The surface this binder covers combines loops, strands and a short stretch of helix, with acidic side chains scattered among prolines and other nonpolar groups. It belongs to the KTSC domain-containing protein of Chitinophaga agrisoli, and the binder is an antibody Fv. Every structure and every change in binding described here is predicted, not measured.

Target sequence: MPSTVVSAMHYDPDSATLRIIFRSGMVYDYMDVPPAVYDAMRNAGSKGKYLNRFIKGKYAFEKIKG

Starting Fv: VH: QVQLVESGGGVVQPGRSLRLSCAASGFTFSKYGMHWVRQAPGKGLEWVAVIMVRLDSKYYADSVKGRFTISRDNSKNTLYLQMNSLRAEDTAVYYCARDREGSKRKRKGFAIWGQGTMVTVSS VL: DIQMTQSPSTLSASVGDRVTITCRASQSIRSYLAWYQQKPGKAPKLLIYKASSLQSGVPLRFSGSGSGTEFTLTISSLQPDDFATYYCQQSYDYYTFGQGTKVEIK

Here is the predicted structure of the unmutated complex.
């Protein structure tokens, strides 16, 4: 859980792509993420916990940097 | 030119299984999410399932979860719906529909639909 | 699940009338809403996406508005080709259709 600390998130609703920027400088794009999931993650108390529980392993991703 | 054609509908008894197919042509099938939508006679539209582009992630309406499986074969440009444990309330015309036009274009609704195949579940 | 409720269920109108159909979401869907037209025996036809964007080839008399939980489809001057059933659809959390609004000749 604490092994990844989310620094920023960007969501493109046209492509349904969620970009996660970690404090380490790593960047991942998660594909086909519903807008509701982005809004839930954005409003979560722990974005890292939300990512691990609901996004990792569920949505295709590409590592962009790191 | 862009075309979706459903097949595999018919009359079946409750508890039985049926597999629907949707043949796609005129576009790069593997780059689009694909949907099943159904319409009971005289009733409205009900979204059933989607298969996404990457990871072939699959999502279902609650009414069919655990009984229906959506799948695709990109080498055959074909979308499938495996329907198990069929019930009378599954009686409907089943449409396949194409999701948005891909990641490089503005998100759109379902602009491309098949003409549907009828499934009747009755004793 | 996000529920979509349309009103009215049936609407009687004459050619030339201005027609307004309402769609209400059970929670905010921002602007993730599409409108479809369906005629008997045919597949739905996309009219509007993103609440207000007109699909290519759709006549300009069709327009959409709204955000959040309240949306409208307006036909500014009803034509004979517009007698059909209309459905809204949310795409905020997977997909849900409204129950439909049938527009009939008066």

Numbering runs sequentially along each chain, not by an antibody scheme. Binder residues are marked heavy or light; unmarked residues belong to the target. Each candidate is built on, and compared with, the best design so far, called the incumbent.

We begin with heavy V53Y+Y59L, in CDR-H2. The valine grazes target D32, and the tyrosine grazes target K58 and Y59. This mutant should bind less avidly than the starting design, which stays the incumbent. No reliable pose emerges, and such faint original contacts do not explain the loss.

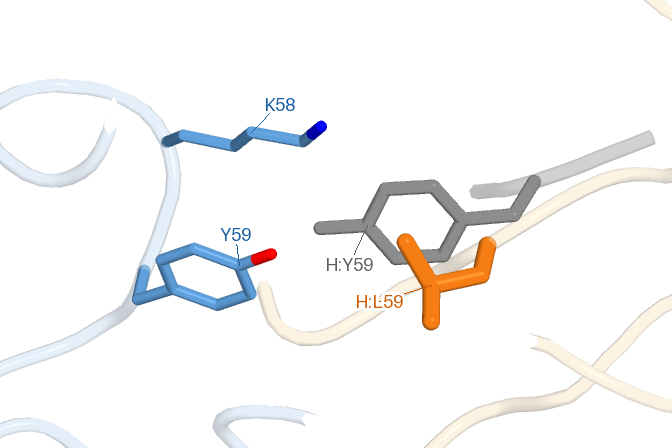
Heavy Y59L beside target K58 and Y59, with the old side chain gray, the new one orange and target residues blue. Dashes in these pictures mark polar contacts in a single prediction; some don't hold up in repeat predictions, and the text doesn't count them.

Next is heavy R100W+S103N+R107M with light Y92W. Heavy R100 forms a salt bridge with D32 and hydrogen-bonds to the S15 backbone, heavy S103 has no steady partner, and heavy R107 rests on D14. Light Y92 lies across P35, A36 and D39, hydrogen-bonding to D39 and, backbone to backbone, to A36. The set greatly weakens predicted affinity. The new contacts are uncertain, but losing polar bonds on both chains is a plausible cause.

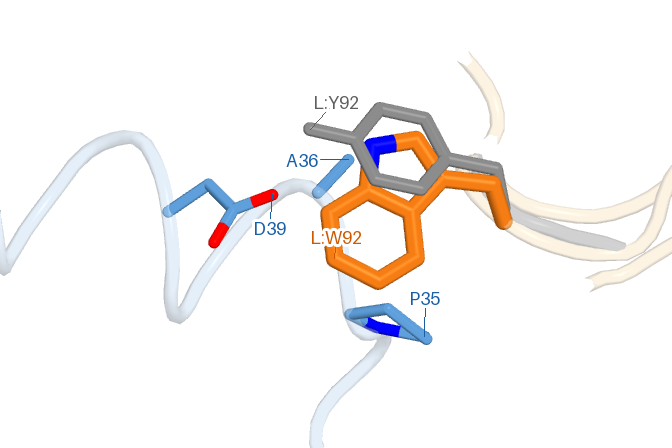
Light Y92W with target P35, A36 and D39.

Now take heavy Y59L+S103D+R105G with light Y92K. The three heavy residues touch the target faintly at most, whereas light Y92 covers the helix. In this binder, the changes sharply reduce predicted binding. No pose is dependable, though lysine probably cannot replace a broad ring lying against proline and alanine.

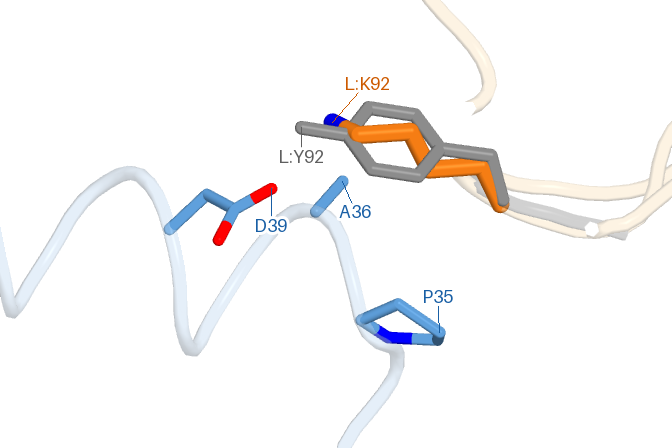
Light Y92K with target P35, A36 and D39.

Heavy R105S with light R30S removes two arginines. The first skims D14; the second pairs with D39 but sits near the positive target R42. Against the incumbent, this is predicted to make a better binder, and both changes carry forward. Heavy S105 brushes D14 and S15, while light S30 has no steady contact. Elsewhere, heavy Y59 now meets target Y59 and hydrogen-bonds to the K58 backbone, heavy R100 settles against S15, and heavy R107 loses its packing with D14. Less repulsion near R42, or within the very basic CDR-H3, may outweigh the lost salt bridge, but neither change is tested alone.

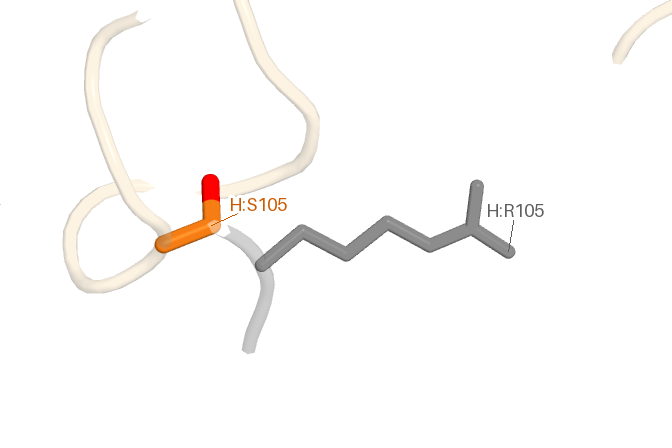
Heavy R105S, with no target residue near enough to draw.

Consider heavy R54F+L55V+S103V with light Y32W. In the incumbent, heavy R54 touches M31 and pairs with E62, heavy L55 meets A60, heavy S103 meets M31, and light Y32 rests on P13 and P35. Under this variant, interaction is expected to be favoured, so it becomes the incumbent. Heavy F54 spans M31 and A60, heavy V55 loses steady contact, heavy V103 stays on M31, and light W32 reaches D14 as well as both prolines. Heavy R107 gains P35 and a hydrogen bond to the P13 backbone while leaving A16, and heavy K106 eases off D14. Nonpolar cover for the methionine and a wider ring over the prolines probably help, though credit belongs to the whole set.

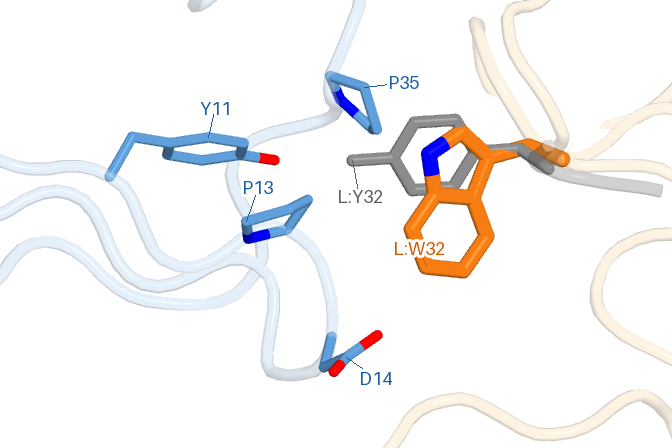
Light Y32W with target Y11, P13, D14 and P35.

The next candidate is heavy M52G+F54K+K104I with light S53N. Heavy M52 leans on D32, heavy F54 covers M31 and A60, and heavy K104 forms salt bridges with D29 and E62 despite nearby R19. Light S53 has no steady partner. Applied here, the changes should yield a far looser binder. Its placement is unresolved; lost packing and lost charge pairing may both contribute.

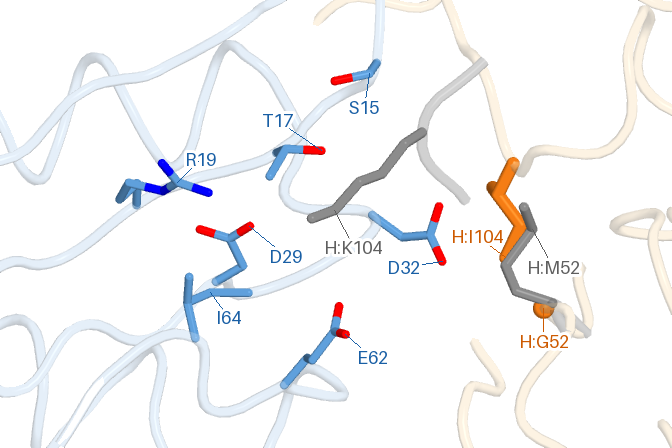
Heavy M52G+K104I with target residues including R19, D29, D32 and E62.

Heavy S57F+R100F with light S91G+Y92W replaces two serines that skim A60 and P35, the arginine bonded to S15 and D32, and the tyrosine on the helix. The mutant should bind far less avidly than the incumbent. Its contacts cannot be assigned, but phenylalanine cannot form the D32 salt bridge, which is one likely cost.

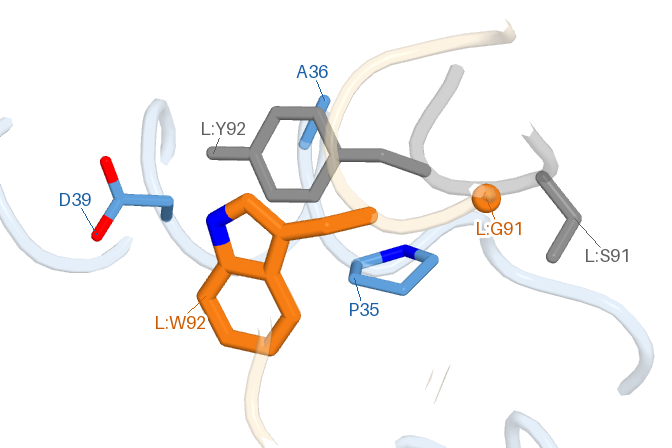
Light S91G+Y92W with target P35, A36 and D39.

Turn to heavy M52K+K104N+K106H with light Y94W. Heavy M52 touches D32, heavy K104 bridges D29 and E62, and heavy K106 grazes D14. Light Y94 sits on P34 and hydrogen-bonds to target Y59. Together these changes severely weaken modelled affinity. With no trustworthy structure, we can only suspect the loss of the lysine's charge and the tyrosine's hydroxyl.

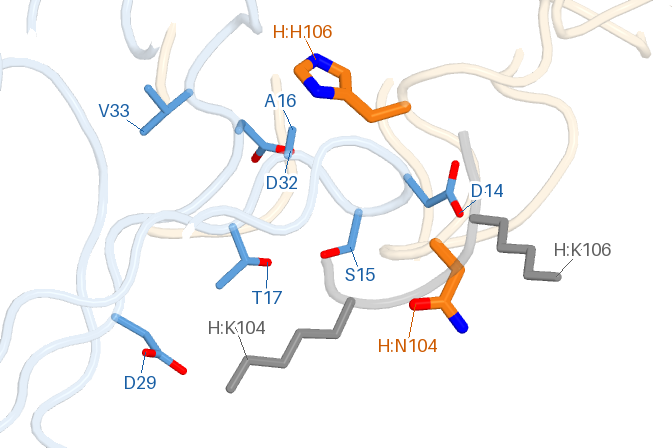
Heavy K104N+K106H with target residues including D14, D29 and D32.

Heavy K104S with light W32R alters the lysine between D29 and E62 and the ring over P13, D14 and P35. In this binder, the pair greatly reduces predicted binding. No clear pose results. Serine is short and uncharged, and arginine probably fits the prolines less well than tryptophan, even with acidic D14 nearby.

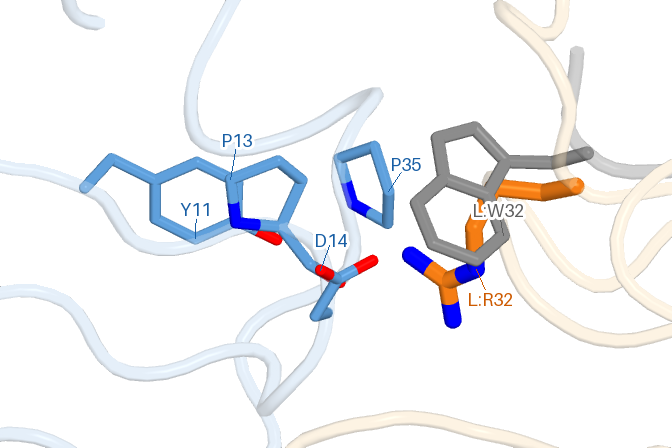
Light W32R with target Y11, P13, D14 and P35.

Next comes heavy F54M+R100F+S105T with light Y92R. Heavy F54 covers M31 and A60, heavy R100 holds S15 and D32, heavy S105 brushes D14 and S15, and light Y92 lies on the helix. Against the incumbent, the prediction is a much poorer binder. The geometry is uncertain, but any attraction between the new arginine and D39 seems unable to repay the contacts given up.

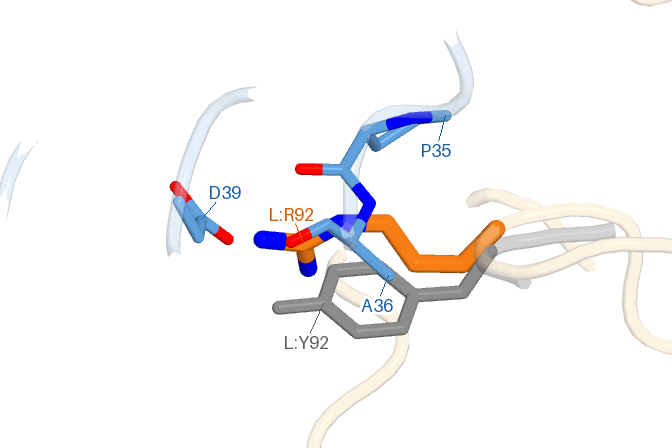
Light Y92R with target P35, A36 and D39.

Heavy K104Y+S105H+R107K with light Y92V changes the lysine pairing with D29 and E62, its lightly engaged neighbour, and the helix-covering tyrosine. It also replaces heavy R107, which touches P35 and hydrogen-bonds to the P13 and D14 backbones. Interaction is expected to be strongly disfavoured. The new contacts are unknown, though lost salt bridges and valine's short reach are reasonable suspects.

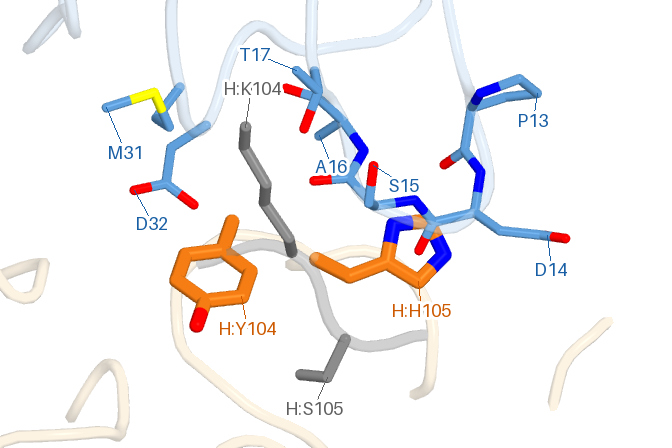
Heavy K104Y+S105H with target residues including D14, S15, M31 and D32.

Light Y92E+Y94F stays within CDR-L3, where the first tyrosine contacts P35, A36 and D39, and the second P34 and target Y59. The pair should yield a much looser binder. No pose is well defined. Glutamate may be repelled by D39, and phenylalanine lacks a hydroxyl to offer target Y59.

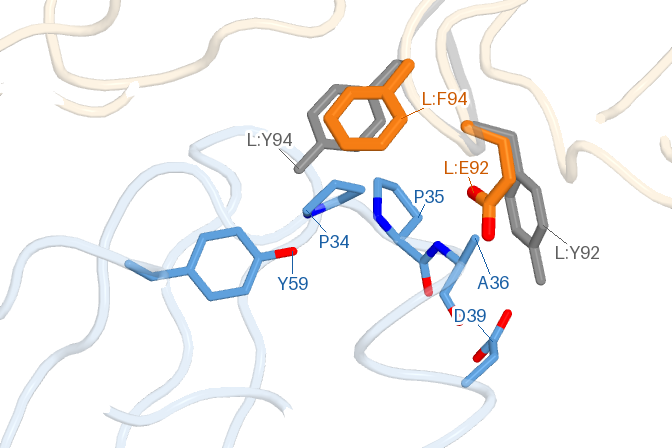
Light Y92E+Y94F with target P34, P35, A36, D39 and Y59.

Heavy F54Y with light S91I+Y92W+Y94R changes those same tyrosines, the serine grazing P35, and the ring on M31 and A60. This mutant should bind far less avidly than the incumbent. Heavy Y54 keeps A60 but loses M31, and light I91 still only grazes P35. Light W92 retains P35, A36 and the backbone bond but loses D39, while light R94 finds no steady partner. Light W32 also slips off P35, although heavy K106 regains D14. The loss appears spread over several sites, and a similar ring need not preserve the same contacts.

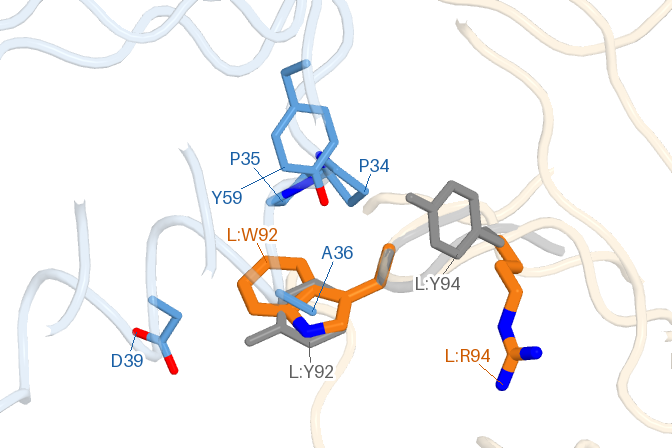
Light Y92W+Y94R with target P34, P35, A36, D39 and Y59.

Heavy S105R+R107F acts within CDR-H3, where the serine skims D14 and S15 and the arginine engages P13, D14 and P35. The pair greatly weakens predicted affinity, and the complex cannot be placed reliably. Phenylalanine has no side-chain donor for a backbone carbonyl, and restoring heavy R105 may bring back charge crowding in the loop.

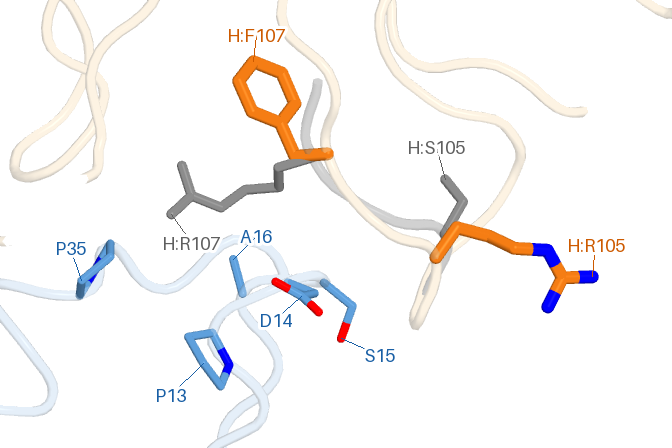
Heavy S105R+R107F with target P13, D14, S15, A16 and P35.

Now consider heavy S57N+Y59G+V103A with light D93Y. Heavy S57 grazes A60, heavy Y59 engages target K58 and Y59, heavy V103 touches M31, and light D93 meets A36. These changes sharply reduce computed binding. The pose is unsettled, but trimming the tyrosine and valine plausibly removes useful packing and a hydrogen bond.

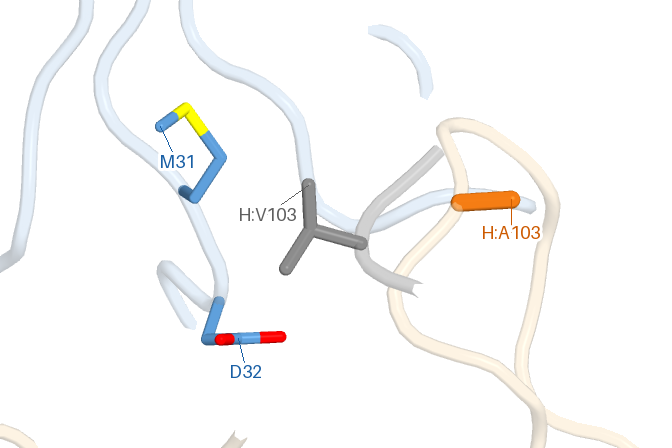
Heavy V103A with target M31 and D32.

The best design overall therefore carries heavy R54F+L55V+S103V+R105S and light R30S+Y32W. It is predicted to bind far better than the start, and its interface is modelled with confidence.

Final Fv: VH: QVQLVESGGGVVQPGRSLRLSCAASGFTFSKYGMHWVRQAPGKGLEWVAVIMVFVDSKYYADSVKGRFTISRDNSKNTLYLQMNSLRAEDTAVYYCARDREGVKSKRKGFAIWGQGTMVTVSS VL: DIQMTQSPSTLSASVGDRVTITCRASQSISSWLAWYQQKPGKAPKLLIYKASSLQSGVPLRFSGSGSGTEFTLTISSLQPDDFATYYCQQSYDYYTFGQGTKVEIK

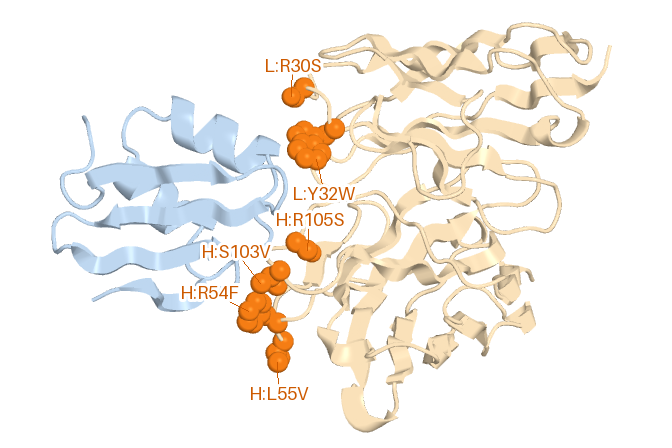
The whole final complex, with the target pale blue, the binder pale orange and side chains that differ from the start as orange spheres.

For this target, the predictions favour aromatic rings over the prolines and helix: light W32 on P13 and P35, light Y92 along P35, A36 and D39, and light Y94 on P34. They favour nonpolar heavy F54 and V103 around M31, with heavy M52 against D32 and heavy Y59 beside target K58 and Y59. Positive side chains fit where they have specific partners: heavy R100 with D32, heavy K104 with D29 and E62, heavy R107 with the P13 backbone, and light K50 with D14.

The predictions argue against indiscriminate positive charge, preferring serines to the pair of arginines at heavy 105 and light 30. They also argue against replacing light Y92 or Y94, or heavy R100, K104 or R107, since every candidate that does so fares far worse. Those changes always come in groups, so the cost of each remains an inference.